# Antibody changes against UPF0235 protein DCR14_18880

The starting design is an antibody Fv directed at UPF0235 protein DCR14_18880 from Acidimicrobiales. Every structure and binding outcome here is computed, not measured.

Target: MGSTLGPIVVADGANCRVRVRVQPGARRSEVMGVHGDELRVRIASPPVDGRANDALCAFLASVLGVKSREVEVVGGHVSRSKVLRVGASVERVCASLASWIGPDGRSGR

Starting design: VH: QVQLQQSGPGLVKPSGTLSLTCAVSGASPERPYRLSWVRQSPGRGLEWIGGILSSGRTYYSPSLKSRVTMSVDQPKNQFSLHLTSVTAADTAVYYCARKEGVEEYWGQGTLVTVSS VL: DIQLTQSPSSLSVSVGDRVTITCRASQAIELFLAWYQQKPGKAPKLLLYAISSLASGVPSRFSGSGSGTDFTLTISSLQPEDFATYYCQHYFGRWFFGGGTKVEIK

Predicted complex (target, then binder):
């Protein structure tokens, strides 16, 4: 499954896993783009691990158009580098995330 | 149901400024989006002009960047396109298009003619 | 910049025909290939994204395939409402569109 988001969004059966780097404590939740093998995300939540993870899952579910229960942290629960399981195909997730990447194909600017 | 309603003058004089508005209704205020402007003409087909993300970040087609500005009035959910120093080559049907995840919505289109 | 070349530029076909439209990209574009339908006086309508995924409400007679630089839209049995112009699009970052393929009644 080769894609520009390939190291970030990886197949997991009919579903996928997404590698994310999280910055909690933001004024608003937003997708910041990609860097390396991670999707960079700011989350409007205090840096308390349970709340930040719940806010992250709810926010990404909104971005992807899936129910909140379809997004869960499966790695890095107390780390800023997390792995999420998403109850949607790689194709749907990549297509949704493509809207958030700037005209140069990379984030950070 | 998300709907995009376009407005703006259909006739612009050469060297003037093309100004269009896209009003979005029925969208959830918290849902992230990308709103793009696209134009269509017989000579160039469909051409992306630029876009604005729900974060407020804007980006423009390199060929139009020096002449284009996009903005949003967030309380009104209204998006604006301004293209300066127009010539007959800017005559086209202009569309706004909104993407929310994989869902996509288009305005009805506005024919803008650049003529004396 | 990505250039998308569609062929043919037009087709004359009959209801019930199998229709195949191709799109060639100037460089590999992986999953970020969409197809649109446009009828006169109307905005483009998304048919397929990610090469082969149907957009909401699009009939299953529309299908997409391809990889790398070569992509195909297929209508398995053309219906009267399918006479339209079809465009491919690359949508990662900037949007690039093909020149279109007009599907007309024979």
């Amino acid at each position: 499954m080769g894609s520009t988001l390939g190291p970030i969004v990886v197949a997991d059966g009919a579903n996928c896993r997404v590698r994310v780097r999280v910055q909690p404590g933001a004024r608003r939740s937003e997708v910041m783009g990609v860097h390396g093998d991670e999707l960079r995300v700011r989350i409007a939540s205090p840096p308390v691990d349970g709340r930040a993870n719940d806010a992250l899952c709810a926010f990404l579910a909104s971005v992807l158009g899936v129910k909140s229960r379809e997004v869960e942290v499966v790695g890095g629960h107390v780390s800023r580098s997390k792995v999420l399981r998403v109850g949607a195909s790689v194709e749907r997730v990549c297509a949704s995330l493509a809207s958030w990447i700037g005209p140069d194909g990379r984030s950070g600017r | 149901q998300v709907q995009l309603q376009q407005s703006g003058p259909g006739l612009v004089k050469p060297s003037g400024t093309l100004s269009l508005t896209c009003a979005v209704s029925g969208a959830s205020p918290e849902r992230p989006y990308r709103l793009s402007w696209v134009r269509q003409s017989p000579g160039r087909g469909l051409e992306w002009i630029g876009g604005i993300l729900s974060s407020g970040r804007t980006y423009y087609s390199p060929s139009l960047k020096s002449r284009v500005t996009m903005s949003v009035d967030q309380p009104k959910n209204q998006f604006s396109l301004h293209l300066t120093s127009v010539t007959a080559a800017d005559t086209a049907v202009y569309y706004c298009a909104r993407k929310e995840g994989v869902e996509e919505y288009w305005g009805q289109g506005t024919l803008v003619t650049v003529s004396s | 910049d990505i250039q998308l070349t569609q062929s043919p530029s037009s087709l004359s076909v009959s209801v019930g025909d199998r229709v195949t439209i191709t799109c060639r990209a100037s460089q590999a574009i992986e999953l970020f290939l969409a197809w649109y339908q446009q009828k006169p006086g109307k905005a483009p309508k998304l048919l397929l994204y990610a090469i082969s995924s149907l957009a909401s409400g699009v009939p299953s007679r529309f299908s997409g395939s391809g990889s790398g630089t070569d992509f195909t839209l297929t209508i398995s049995s053309l219906q009267p409402e399918d006479f339209a112009t079809y465009y491919c699009q690359h949508y990662f970052g900037r949007w690039f569109f093909g020149g279109g393929t007009k599907v007309e009644i024979k």

H: and L: mark the antibody's heavy and light chains, each numbered sequentially; unprefixed residues are the target's.

The light chain lies along a target helix, with L:Phe32, L:Tyr49, L:Tyr91 and L:Phe92 covering Cys94, Ala95 and Ala98 between them. H:Pro32 sits against Phe59, Ser62, Val63 and Trp100, while H:Tyr59 and L:Arg94 reach loop residue Pro103. Each design alters the template, meaning the best design so far, and is compared with it.

## Design 1

Does L:F32K reduce affinity for the target?

Prediction: Yes, sharply. The phenylalanine rests on Leu5, Cys94 and Ala98, whereas lysine only grazes Thr4. A flexible, charged side chain is probably a poor cover for this nonpolar patch.

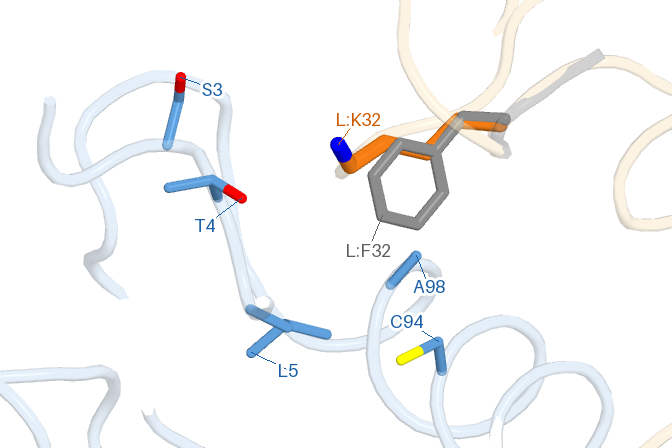
L:F32K near Leu5, Cys94 and Ala98, with the old side chain gray, the new one orange and target residues blue. The close-ups each come from a single predicted structure, whose polar contacts are dashed; the text counts only contacts that most of the models share.

## Design 2

Could H:R31Y give a tighter hold?

Prediction: No, the hold stays similar. Arginine's hydrogen bond to the Ser62 backbone gives way to tyrosine packing against that residue, apparently an even trade. The template stays.

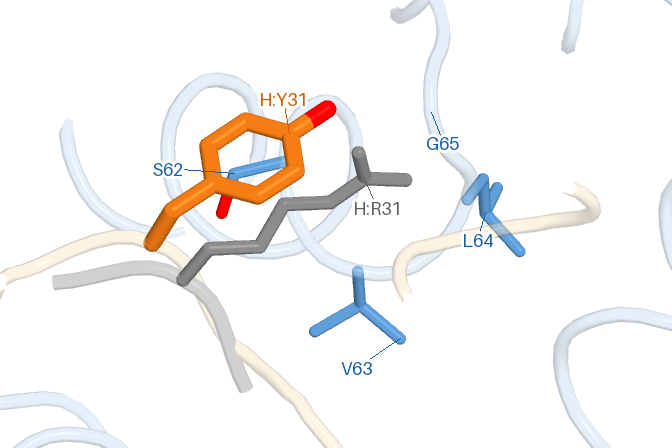
H:R31Y beside Ser62, Val63 and Leu64.

## Design 3

How would you describe the impact of L:Y49F/L:R94K on binding?

Prediction: Negative, most likely. Phenylalanine keeps tyrosine's contact with Ala95, but lysine loses arginine's contact with Pro103, and L:Phe92 leaves Gly105. Weaker loop packing may be responsible, though neither change is tested alone.

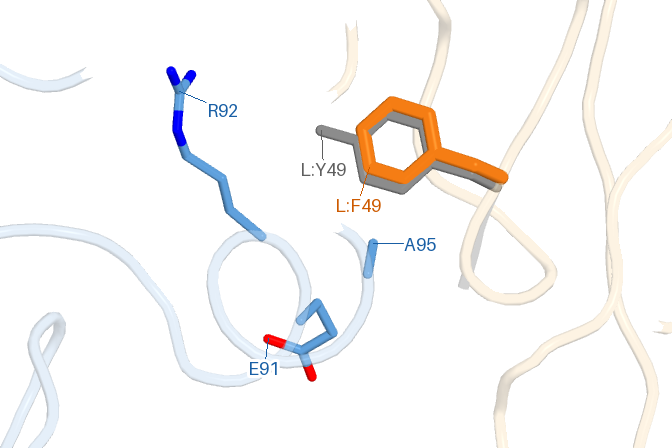
L:Y49F with Glu91, Arg92 and Ala95.

## Design 4

True or false: H:P32I would cost the antibody some binding.

Prediction: False; binding is retained at about the same level. Isoleucine touches Phe59, Ser62, Val63 and Trp100, as proline does. Its backbone gains a hydrogen bond to Ser62 while H:Arg31 loses one, which may cancel out. The template stays.

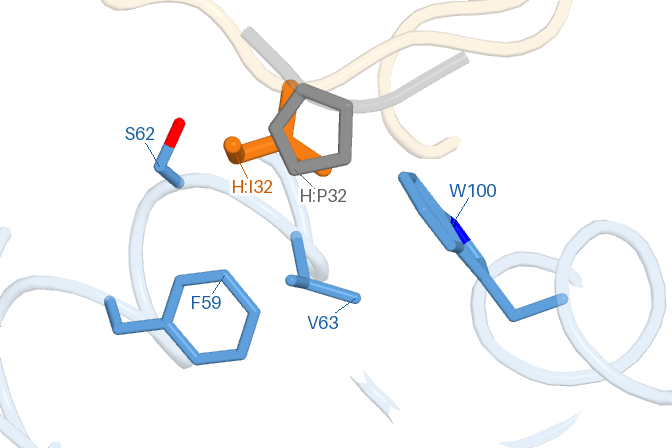
H:P32I among Phe59, Ser62, Val63 and Trp100.

## Design 5

Does L:Y49Q undermine what the template does well?

Prediction: Yes, severely. This framework tyrosine lies against Ala95, and with glutamine the complex cannot be modelled reliably. Losing a broad ring over the helix is a plausible cause, but there are no dependable new contacts to confirm it.

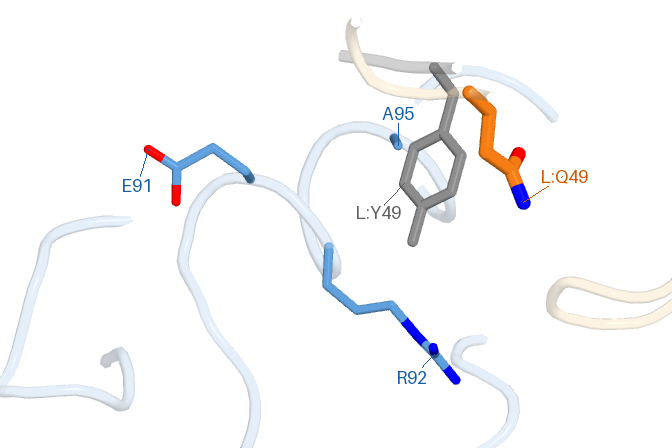
L:Y49Q in relation to Glu91, Arg92 and Ala95.

## Design 6

Is L:Y49R/L:F92Y beneficial, detrimental or neutral?

Prediction: Neutral. L:Arg49 trades Ala95 for a salt bridge to Glu91, but sits near the like-charged Arg92. L:Tyr92 keeps Thr4 and Leu5 while losing Ala98, Ile101 and Gly105. The antibody shifts, making new heavy-chain contacts with Ser99 and Trp100, so gains may offset losses. The template stays.

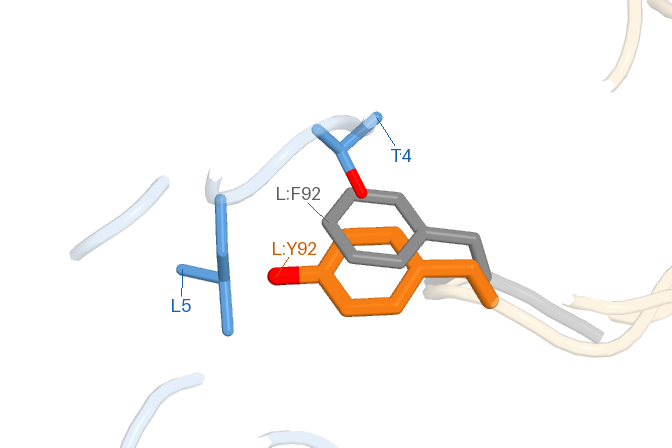
L:F92Y near Thr4 and Leu5, with the old binder laid onto the new pose.

## Design 7

Does H:P32L reduce affinity?

Prediction: No, it raises it. Leucine meets the same Phe59, Ser62, Val63 and Trp100 as proline and isoleucine, so its shape may simply suit this largely hydrophobic patch better. Elsewhere, H:Tyr59 gains hydrogen bonds to the backbone of Trp100 and Gly102, and H:Arg57 to that of Gly108. This becomes the template.

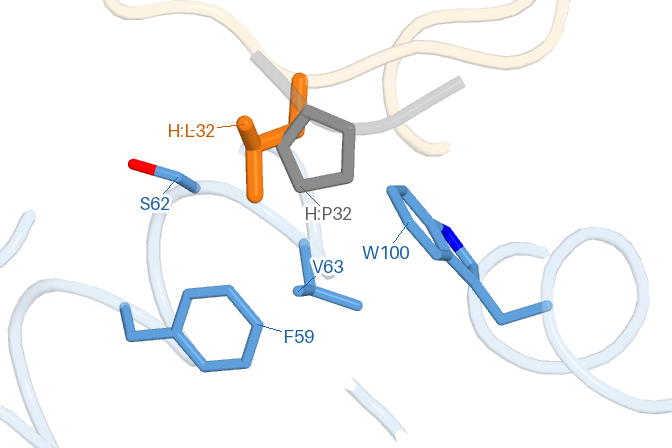
H:P32L among Phe59, Ser62, Val63 and Trp100.

## Design 8

Could L:G93L tighten the hold?

Prediction: No, the hold is much looser. The glycine makes a backbone-to-backbone hydrogen bond with Ala98; with leucine, no trustworthy binding arrangement emerges. This turn may favor glycine's flexibility or accommodate leucine's branching poorly.

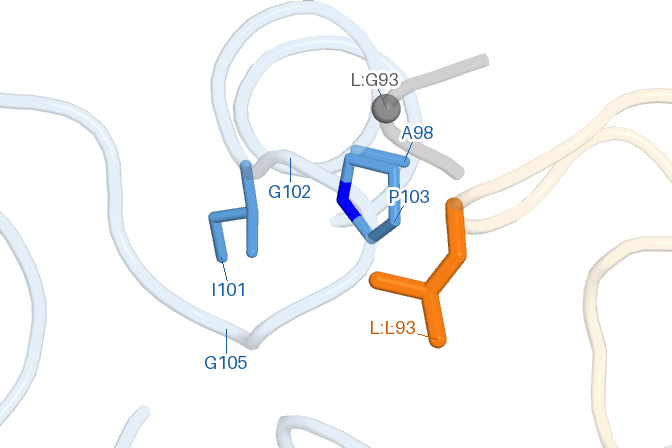
L:G93L in relation to Ala98, Ile101 and Pro103.

## Design 9

What impact does L:Y49Q have on binding now that the template carries H:Leu32?

Prediction: Negative, most likely. Glutamine only brushes Ala95, where tyrosine packs. The antibody shifts, H:Leu32 leaves Phe59 and Ser62, and H:Arg57 loses a salt bridge to Glu30. The ring may help seat both chains.

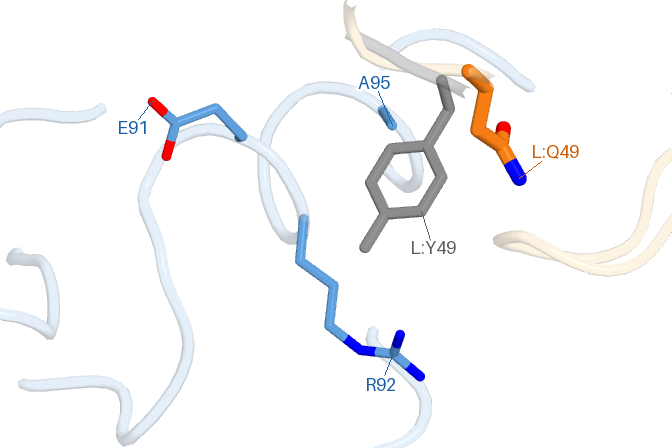
L:Y49Q beside Glu91, Arg92 and Ala95.

## Design 10

True or false: H:G101A would sacrifice some binding.

Prediction: True, much binding is lost. The glycine skims Val63, Leu64, Gly65 and Ser96. Alanine packs against Leu64, but H:Leu32 loses Ser62, and hydrogen bonds to the Ser99 and Trp100 backbone disappear. Even a methyl group seems to disturb this close approach.

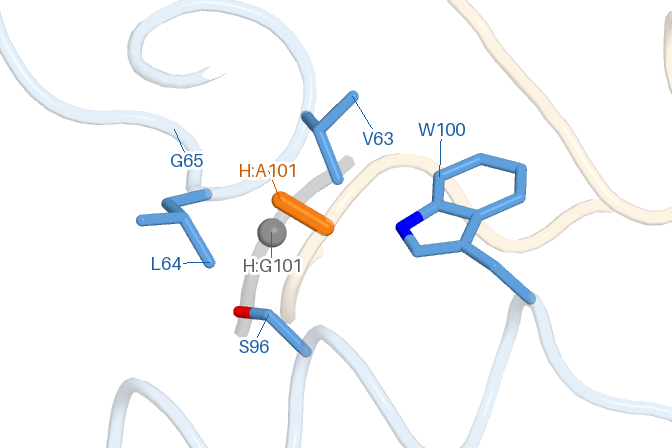
H:G101A near Val63, Leu64, Gly65 and Ser96.

## Design 11

Does L:R94Y undermine the template's binding?

Prediction: No, it builds on it. In this template the arginine has no stable partner, whereas tyrosine settles against Pro103, and L:Phe92 gains Gly102. Proline's ring offers a nonpolar face, which probably suits tyrosine. The change is carried forward.

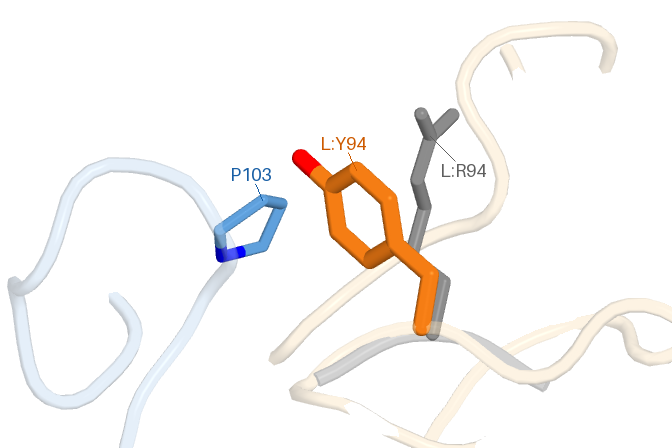
L:R94Y beside Pro103.

## Design 12

Which label fits H:L53W/L:F32G: beneficial, detrimental or neutral?

Prediction: Strongly detrimental. H:Trp53 keeps leucine's contact with Trp100 and adds Gly102, but L:Gly32 abandons Leu5, Cys94 and Ala98. H:Thr58 also loses its backbone hydrogen bond with Arg109. The missing ring echoes Design 1, although the tryptophan may share the blame.

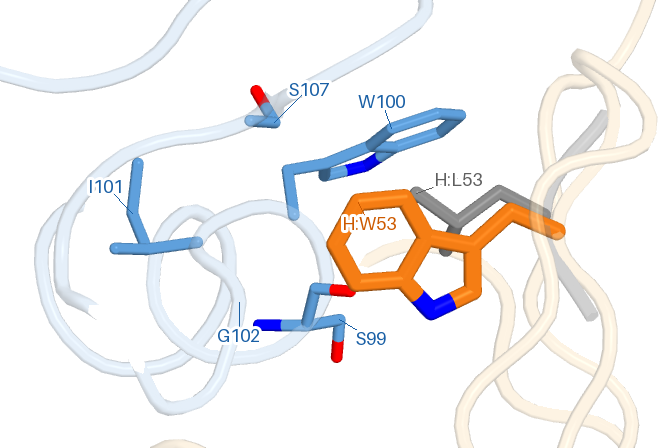
H:L53W near Trp100 and Gly102.

## Design 13

Does L:F92I lower affinity?

Prediction: Yes, it lowers it. Isoleucine keeps Ala98 and Ile101 and picks up Thr4, but loses Leu5, Gly102 and Pro103. The backbone hydrogen bond between L:Gly93 and Ala98 also goes. The shorter side chain apparently cannot span this site as phenylalanine does.

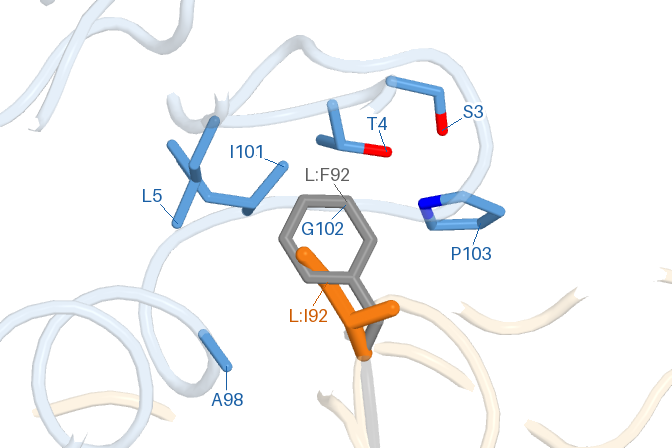
L:F92I among Thr4, Leu5, Ala98, Ile101 and Pro103.

## Design 14

Could L:F32Y/L:Y94L strengthen the hold?

Prediction: Yes, the hold is tighter. L:Tyr32 keeps a ring on Cys94 and Ala98, giving up Leu5 for packing and a hydrogen bond with Ser3. L:Leu94 preserves the Pro103 contact, so that contact needs no aromatic ring. The backbones of H:Glu30 and H:Leu32 also gain hydrogen bonds to Ser62. Neither change can be credited alone, and both enter the template.

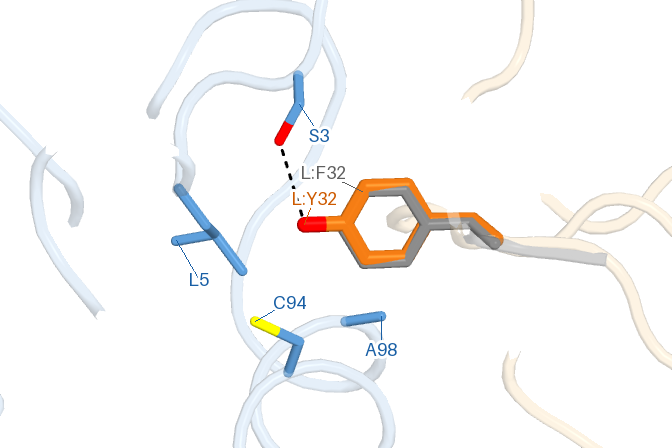
L:F32Y with Ser3, Leu5, Cys94 and Ala98.

## Design 15

How does H:Y59V/L:G93R affect binding?

Prediction: Negatively, most likely. H:Tyr59 hydrogen-bonds to the backbone of Trp100, Ile101, Gly102, Arg106 and Gly108; valine makes no lasting contact. L:Arg93 keeps glycine's backbone bond to Ala98, loses the one to Ile101, and packs along Ile101, Gly102 and Pro103. A side chain can therefore fit at L:93. The lost tyrosine network is the likelier cause, though it is not isolated.

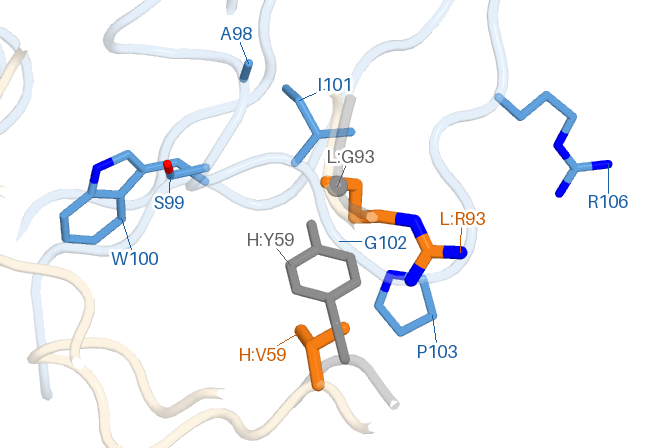
H:Y59V/L:G93R around Ala98, Trp100, Ile101, Gly102, Pro103 and Arg106.

## Design 16

True or false: H:G101F would cost binding.

Prediction: True, and the loss is large. Where glycine passes lightly, phenylalanine presses on Leu64, Gly65 and Trp100, while H:Glu30 and H:Leu32 lose their backbone bonds to Ser62. As with alanine, added bulk seems to displace useful neighboring contacts.

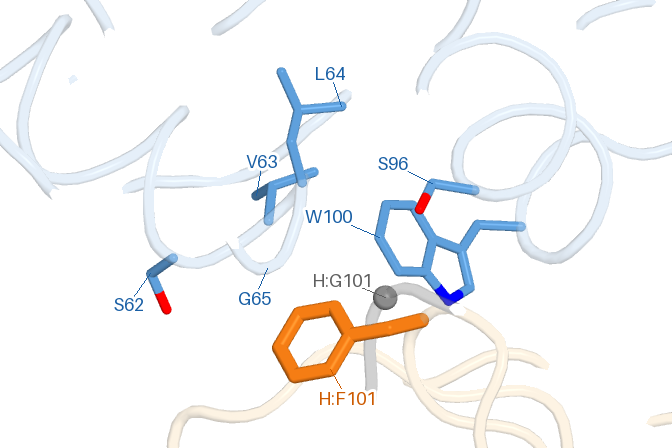
H:G101F near Ser62, Leu64, Gly65 and Trp100.

## What the target wants

Design 14 is the best overall, differing from the start by H:P32L/L:F32Y/L:R94L. Its interface is modelled with confidence, and it is predicted to bind far better than the starting design.

Final design: VH: QVQLQQSGPGLVKPSGTLSLTCAVSGASPERLYRLSWVRQSPGRGLEWIGGILSSGRTYYSPSLKSRVTMSVDQPKNQFSLHLTSVTAADTAVYYCARKEGVEEYWGQGTLVTVSS VL: DIQLTQSPSSLSVSVGDRVTITCRASQAIELYLAWYQQKPGKAPKLLLYAISSLASGVPSRFSGSGSGTDFTLTISSLQPEDFATYYCQHYFGLWFFGGGTKVEIK

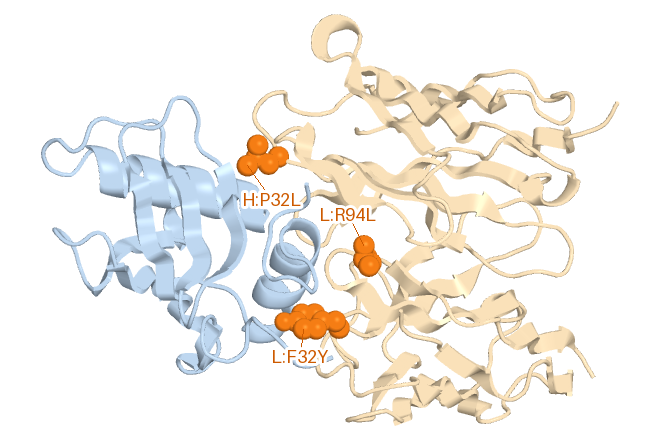
The final complex, with the target pale blue, the binder pale orange and side chains that differ from the start as orange spheres.

Along the helix bearing Cys94, Ala95 and Ala98, the predictions favor aromatic cover: tyrosine or phenylalanine at L:32, tyrosine at L:49 and phenylalanine at L:92. Arginine at L:49 with tyrosine at L:92 is tolerated but brings no gain. Leucine is favored at H:32, against Phe59, Val63 and Trp100, and tyrosine or leucine at L:94, against Pro103. The loop following Trp100 offers backbone hydrogen bonds, which H:Tyr59 appears well placed to make.

The predictions argue against removing the ring at L:32, or placing glutamine at L:49, isoleucine at L:92 or leucine at L:93. They favor keeping glycine at H:101, where both a small and a large side chain add contact yet weaken computed binding.